The target is a DUF4833 domain-containing protein from Bacteroidota.

Target sequence: MNFLLSIWLVTMAMAPVREAPKAEPCECTIGNQFPTPPKDQGSLFYIQRTPNTNTIMYDVNLDRGVPNEEEPVRVYWLRYGENGQKEDLSYIQRHYAYGIKSRKLENNTFELRFVSYKKLPFYLSRSARDNRYHILATVNGKQIEVSRVFLQIEGGSFWLPNVVCAQVKGVDPVSGKEVIQSFKP

Starting nanobody, numbered sequentially along the chain: QVQLVESGGGLVQAGGSLRLSCTASGYIFSRSIMAWYRQAPGKERELVAAIYPNGKTIYADSVKGRFTISRDNTKNTVSLQMDSLKPEDTAVYYCNADPPPDVPLRPGEFWGQGTQVTVSS

Here is the predicted structure of the unmutated complex.
């Protein structure tokens, strides 16, 4: 096989791959009055949403360096609408809104799903790069190491919100570049 | 101060009925999910039924079709109609109010003191 044919075959084998669909037609209106929560070794991601700045925190729950099998993620409020104080989720908030259902996989990896939105699995796993636990999700065909979820709510009530846009923000786990993907839930 | 006042508990034979009632302060009631929980001796507290401000309901599987939760926003009252009672329904029943996080000076959920329901064979 000649050298030019080999180059041509490699180029054709690397032709565009259709793994990354285009972003959903959804433009979240976020504004810049949302505080950035403190980040420590246990931090995974947080949820913010209109109309207030109260933030839901998702931290890994480690027992001797390994996620707790019963509750691998701790979920709690930071009440930035007041003084930023920590507050536990109520039973209903945990089981019907912001809580997480988990399923243990191999190698201390967990599949996580929001109790209120099960279409988007999150994966909790330890990265060999930094030996920390992270959340991975695939949104619109793009893999994201998740740091923030934003929900634009227009109408409804606190308990029955009308979510018009969801934005997932983080980094590409390979390149480390910022990735932002939005979709209509 | 927020108070939840329960009433309607008691002793009843299996197959019988009871109606529990709970009254709460107005500013938290109208925006809260109102709920009934129960705790049997030696067991953890469990959700029995909940009702959203708009009337949406949640029921534990063990009580579906037998229990009906309702709310009267003009009287700030949540009620639990319990029909076809079984001995396994014996527990202390607690009224609960779960207001939105944006309610001022909210310490979280609010709980009643509980009312005993005993279902005899």
């Amino acid at each position: 096989m000649n050298f030019l044919l080999s180059i041509w075959l490699v180029t054709m084998a690397m032709a565009p791959v259709r793994e990354a669909p285009k972003a959903e037609p959804c433009e979240c209106t976020i504004g810049n009055q949302f505080p950035t929560p403190p980040k420590d070794q246990g931090s995974l991601f947080y949820i913010q949403r209109t109309p207030n700045t109260n933030t839901i925190m998702y931290d890994v729950n480690l027992d001797r360096g390994v996620p707790n099998e019963e509750e691998p993620v701790r979920v709690y409020w930071l009440r930035y609408g007041e003084n930023g104080q920590k507050e536990d989720l109520s039973y209903i908030q945990r089981h019907y809104a912001y809580g997480i259902k988990s399923r243990k996989l191999e190698n201390n990896t967990f599949e996580l799903r929001f109790v209120s939105y099960k279409k988007l699995p999150f994966y909790l796993s330890r990265s060999a790069r930094d030996n920390r636990y992270h959340i991975l999700a695939t949104v619109n065909g793009k893999q994201i190491e998740v740091s923030r979820v934003f929900l634009q709510i227009e109408g409804g009530s606190f308990w029955l919100p009308n979510v018009v846009c969801a934005q997932v923000k983080g980094v590409d786990p390979v390149s480390g570049k910022e990735v932002i993907q939005s979709f209509k839930p | 101060q927020v108070q939840l006042v329960e009433s309607g508990g008691g002793l009843v034979q299996a197959g019988g009925s009871l109606r529990l009632s709970c009254t709460a302060s107005g500013y938290i009631f109208s925006r809260s999910i109102m709920a009934w929980y129960r705790q049997a001796p030696g067991k953890e507290r469990e959700l029995v039924a909940a009702i959203y401000p708009n009337g949406k309901t949640i029921y534990a599987d063990s009580v579906k079709g037998r229990f009906t939760i309702s709310r009267d926003n003009t009287k700030n009252t949540v009620s639990l109609q319990m029909d076809s009672l079984k001995p396994e329904d014996t527990a202390v029943y607690y009224c609960n109010a779960d207001p939105p996080p944006d309610v001022p000076l909210r310490p979280g959920e609010f709980w009643g003191q509980g009312t005993q329901v005993t279902v005899s064979s």

Every structure and binding effect here is computed, presumably a reasonable guess by a structure prediction model, and none has been measured.

The first design changes P99->L in the nanobody's CDR3, and the predicted effect is neutral. The proline only grazes target W159, and the leucine finds no lasting partner. Binder D102 gains contact with target F158, to no evident benefit. The starting sequence remains the incumbent.

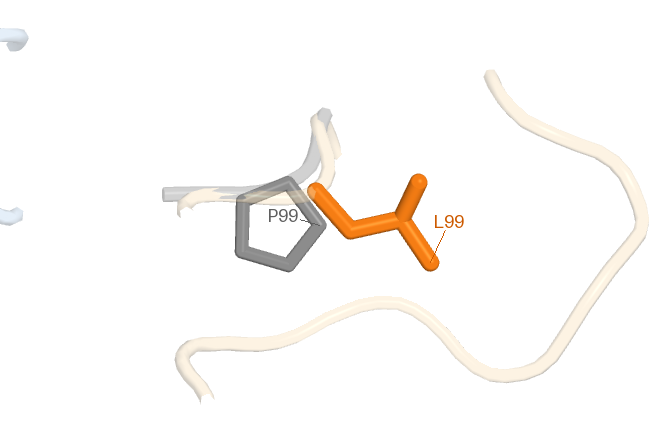
P99->L, with no target residue near enough to draw; close-ups show the old side chain in gray, the new one in orange and target residues in blue. These views use one predicted model apiece and draw its polar contacts as dashes; the description keeps to bonds found in a majority of the models.

L105->F, also in CDR3, leaves predicted binding about the same and is not kept. Both side chains merely brush target E82, whose carboxylate probably offers little to a larger hydrophobic group.

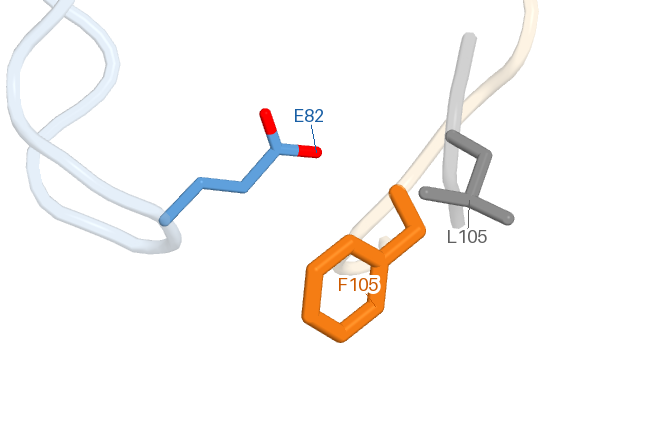
L105->F beside target E82.

The next design combines S32->T in CDR1 with D98->K and P101->V in CDR3, and is predicted to bind far more weakly. It cannot be placed reliably on the target and is dropped. In the incumbent, S32 skims target W159, while D98 lies against that ring and hydrogen bonds to target S90. P101 rests on target W77 and F158, its backbone hydrogen bonding to target R79. The charge reversal at 98 is a plausible cause, but no change is isolated.

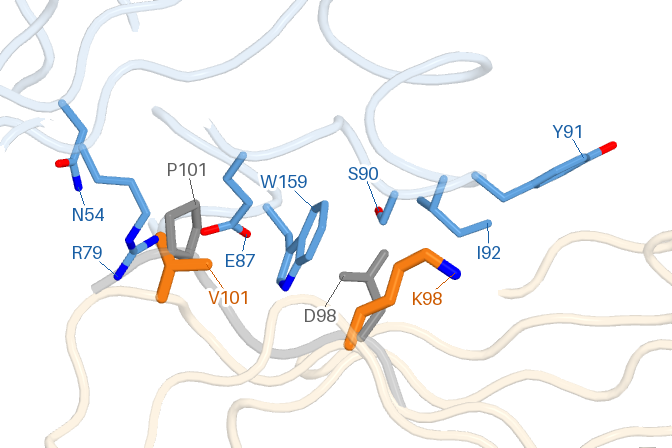
P101->V and D98->K laid onto the incumbent's pose, with target R79, S90 and W159 among the residues drawn.

G108->R in CDR3 is predicted to strengthen binding. The glycine hardly reaches target E87, whereas the arginine forms salt bridges with target E82 and E87. Binder R106 now pairs with target E82 too. Matching this acidic patch apparently outweighs both the new arginine's closeness to the positive target R79 and the loss of binder E109's contact with target S90. This design becomes the incumbent.

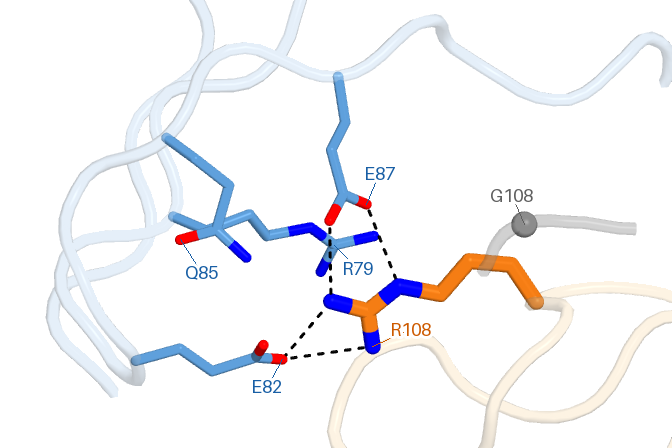
G108->R among target R79, E82, Q85 and E87.

With D98->N in CDR3, predicted binding holds level and the incumbent stays. The amide keeps the hydrogen bond to target S90 and the contact with target W159, and a backbone hydrogen bond to W159 appears. Framework L47 of the binder loses contact with target I92. Position 98 seems not to need a charge as long as it can hydrogen bond.

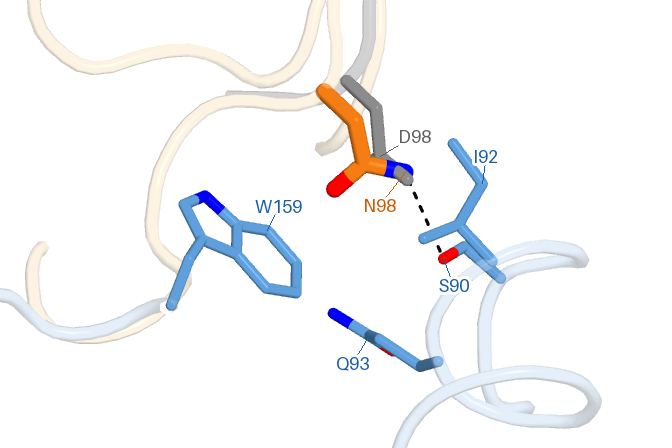
D98->N with target S90, I92, Q93 and W159.

For I33->S in CDR1, the predicted effect is negative. The isoleucine spans target I92 and W159, but the serine reaches only W159, and binder Y52 also lets go of target L160. A small polar side chain probably covers this hydrophobic surface poorly. I33 stays.

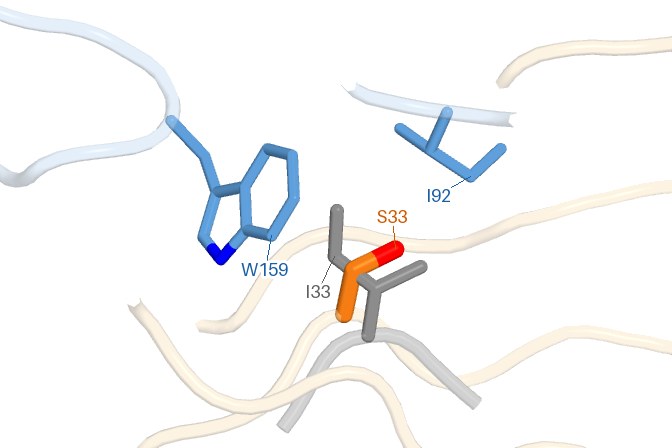
I33->S beside target I92 and W159.

P99->I in CDR3 is predicted to weaken binding and is discarded. Either residue is marginal to target W159, so the differences lie with the neighbors. Binder P100 gains contact with target W159 and R108 with target E87, but P101 loses target W77 and its backbone hydrogen bond to target R79. Since leucine is tolerated at 99, isoleucine's branching close to the backbone may be what shifts the loop.

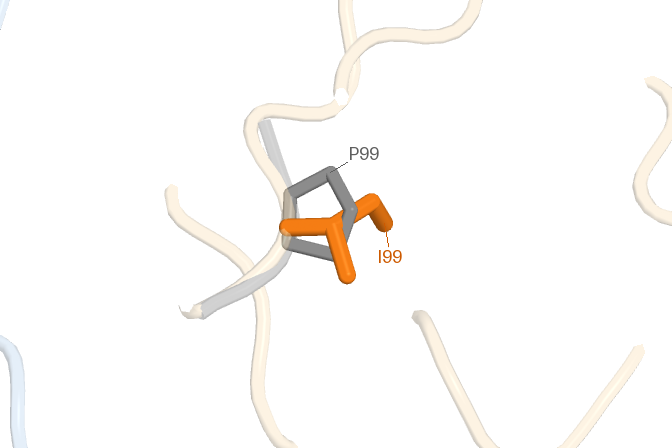
P99->I, with no target residue close enough to be drawn.

I33->Y in CDR1, together with P101->Y and D102->M in CDR3, has a strongly negative predicted effect. No dependable complex emerges, and the design is set aside. It replaces the residue against target I92 and W159, the proline against target W77 and F158, and an aspartate at the edge of target N52. The added bulk may crowd the interface, though the changes cannot be judged separately.

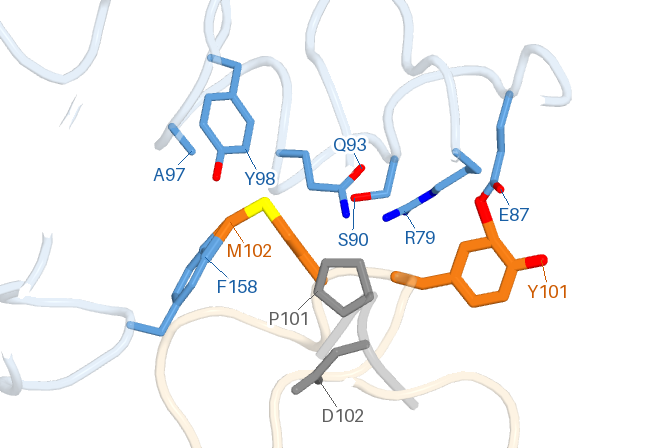
P101->Y and D102->M, with target R79, S90, Q93 and F158 among the residues drawn.

The design with P100->D in CDR3 is predicted to bind more tightly. The aspartate lies against target F158 just as the proline does. The gain appears at binder D102, which now forms a salt bridge with target R49 and a hydrogen bond with target N52, perhaps because the loop settles differently. Binder I33 slips off target I92 and binder Y52 off target L160, yet this is the new incumbent.

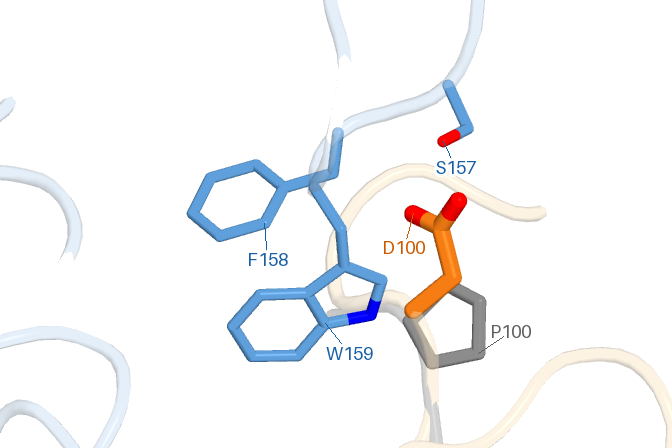
P100->D beside target S157, F158 and W159.

I33->G in CDR1 has a negative predicted effect and is not adopted. Without a side chain, the position all but loses target W159. Binder D100 picks up contact with that ring, apparently too little to compensate. As with serine, the likely cost is lost hydrophobic cover.

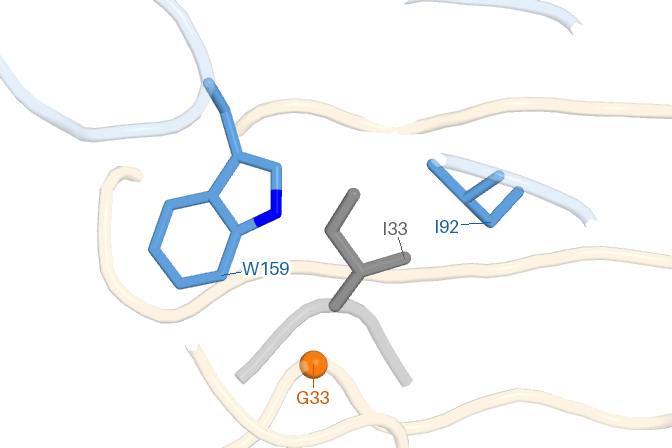
I33->G with target I92 and W159.

Combining I33->V in CDR1 with P99->L and E109->Q in CDR3 is predicted to strengthen binding, and all are carried forward. The contacts do not explain the gain. Valine sits against target W159 as isoleucine does, position 99 still only skirts that ring, and position 109 remains at the fringe of target S90. P99->L alone is neutral in the starting sequence, and the credit here belongs to the combination.

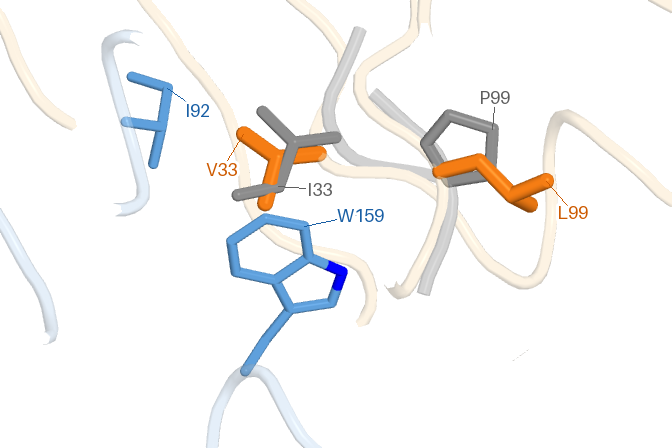
I33->V and P99->L with target I92 and W159.

D100->S in CDR3 is predicted to bind more weakly, so the aspartate stays. In this incumbent, D100 has only glancing contact with target S157, F158 and W159, and the serine retains the same with F158 and W159. So small a difference explains little. With aspartate favored over both proline and serine, its charge or its influence on loop shape may matter.

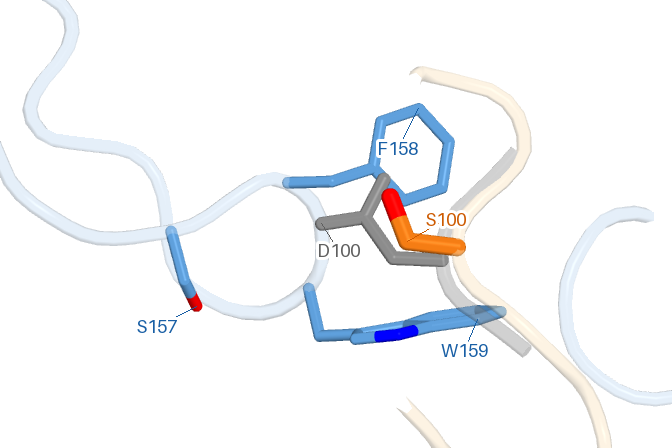
D100->S near target S157, F158 and W159.

P53->L in CDR2, made with P101->L and R108->I in CDR3, is predicted to weaken binding greatly. The model finds no convincing arrangement, and the incumbent stands. There, P53 leans on target W159, P101 nestles among target W77, Q93, F158 and W159, and R108 pairs with target E82 and E87. Isoleucine cannot make those salt bridges, but replacing the prolines could also contribute.

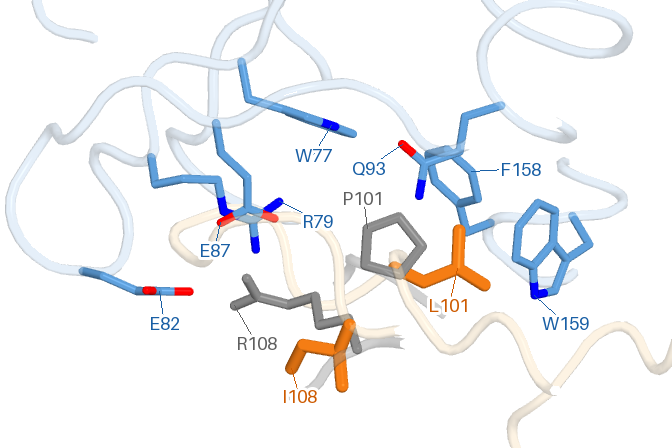
P101->L and R108->I overlaid on the incumbent's pose, with target W77, E82, E87 and F158 among the residues drawn.

P101->Y in CDR3, this time alone, makes no clear difference to predicted binding and is not kept. The tyrosine preserves the contacts with target W77, Q93 and F158 and the backbone hydrogen bond to target R79, exchanging target W159 for S90. Binder D102 adds a salt bridge with target R79. There seems to be room for a ring here, which suggests tyrosine alone does not account for the earlier result with I33->Y and D102->M.

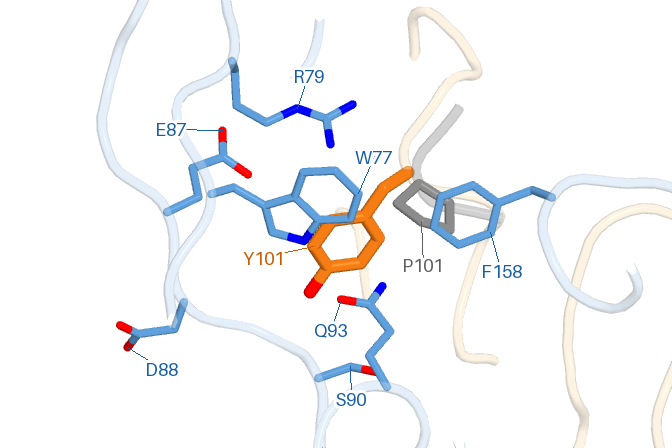
P101->Y with target W77, R79, S90, Q93 and F158 among its neighbors.

The predicted effect of P101->E in CDR3 is negative, and the change is dropped. The glutamate forms salt bridges with target R49 and R79 and hydrogen bonds with target N52 and N54, while still meeting target W77 and F158. However, the backbone bond to target R79 goes, along with the contacts to target Q93 and W159. Binder P53 also leaves target W159, R108 loses its salt bridge with target E87, and R106 comes close to the like-charged target R79. The new pairings may pull the loop out of place, or fail to repay the cost of burying a charge.

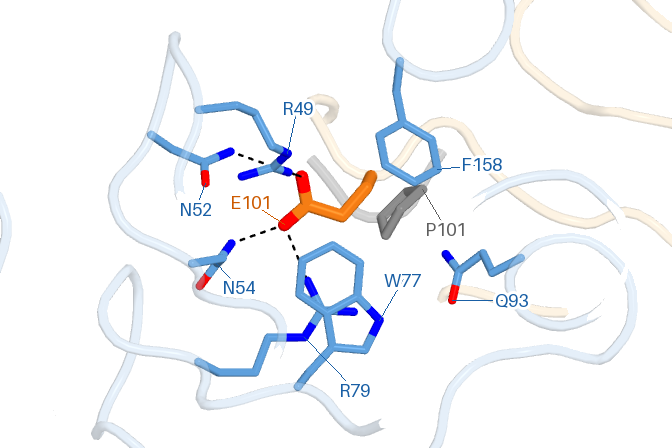
P101->E among target R49, N52, N54, W77, R79, Q93 and F158.

A50->Y in CDR2 is predicted to bind much more weakly and is discarded. The alanine just reaches target I92, and the tyrosine design has no trustworthy placement on the target. Most likely the ring cannot fit against the target helix, so a light contact need not mean spare room.

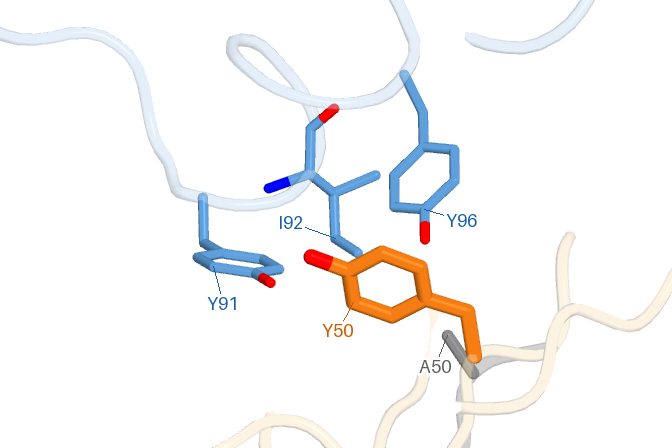
A50->Y laid onto the incumbent's pose, beside target Y91, I92 and Y96.

P101->S in CDR3 leaves predicted binding essentially unchanged, and the proline stays. Serine gives up the aromatic contacts but keeps the backbone bond to target R79 and adds hydrogen bonds to target R79 and Q93. Binder D102 gains polar links to target N54 and R79, and D98 a backbone bond to target W159. These seem to offset the lost packing. Proline, tyrosine and serine all hold the backbone bond that glutamate loses, which may be why they fare alike.

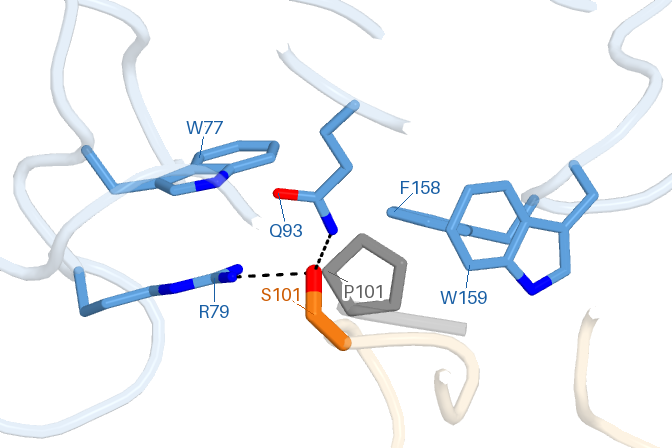
P101->S with target W77, R79, Q93, F158 and W159.

For S32->F in CDR1 with D98->L and P101->D in CDR3, the predicted effect is strongly negative. No binding mode is credible, and the design is dropped. It adds bulk beside target W159, removes the side chain that hydrogen bonds to target S90, and puts an acid at 101, where glutamate is unfavorable. Any of these could contribute.

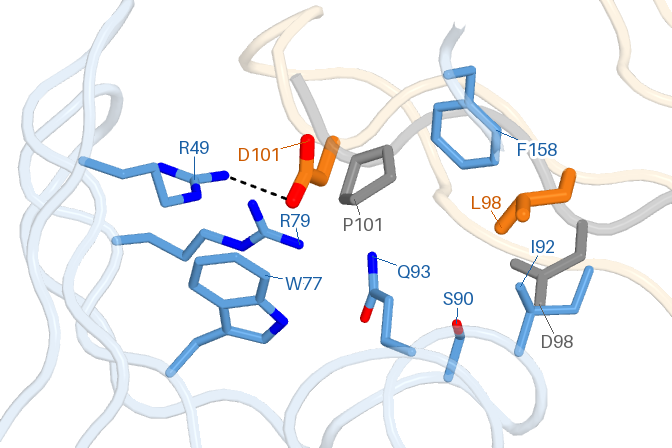
P101->D and D98->L, with target R49, W77, R79, S90 and F158 among the residues drawn.

The best design overall carries I33->V, P99->L, P100->D, G108->R and E109->Q. It is predicted to bind far more tightly than the starting nanobody, with a confidently modelled interface.

Final sequence: QVQLVESGGGLVQAGGSLRLSCTASGYIFSRSVMAWYRQAPGKERELVAAIYPNGKTIYADSVKGRFTISRDNTKNTVSLQMDSLKPEDTAVYYCNADLDPDVPLRPRQFWGQGTQVTVSS

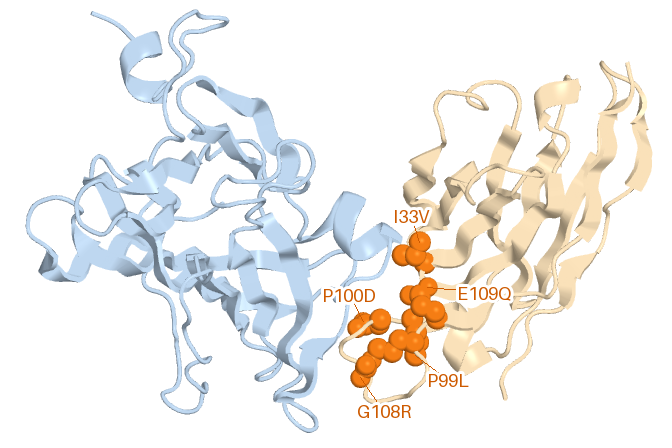
The whole final complex, with the target in pale blue, the binder in pale orange and side chains that differ from the start as orange spheres.

The predictions favor a binder that surrounds the target loop bearing W159 and L160. Binder V33, Y52, P53, N54 and D98 do this, helped by a backbone hydrogen bond from R31. Position 33 does best with a medium hydrophobic side chain, and 98 accepts aspartate or asparagine to hydrogen bond with target S90. Binder Y37, L47 and I58 supply hydrophobic cover for target Y91, I92 and Y96.

In CDR3, the predictions favor aspartate at 100 and an uncharged residue at 101 that preserves the backbone bond to target R79. Charges do best with D102 facing target R49 and N52, and R106 and R108 facing target E82 and E87. They disfavor serine or glycine at 33, a bulky ring at 50, isoleucine at 99, serine at 100 and glutamate at 101, where new salt bridges come at the expense of established contacts.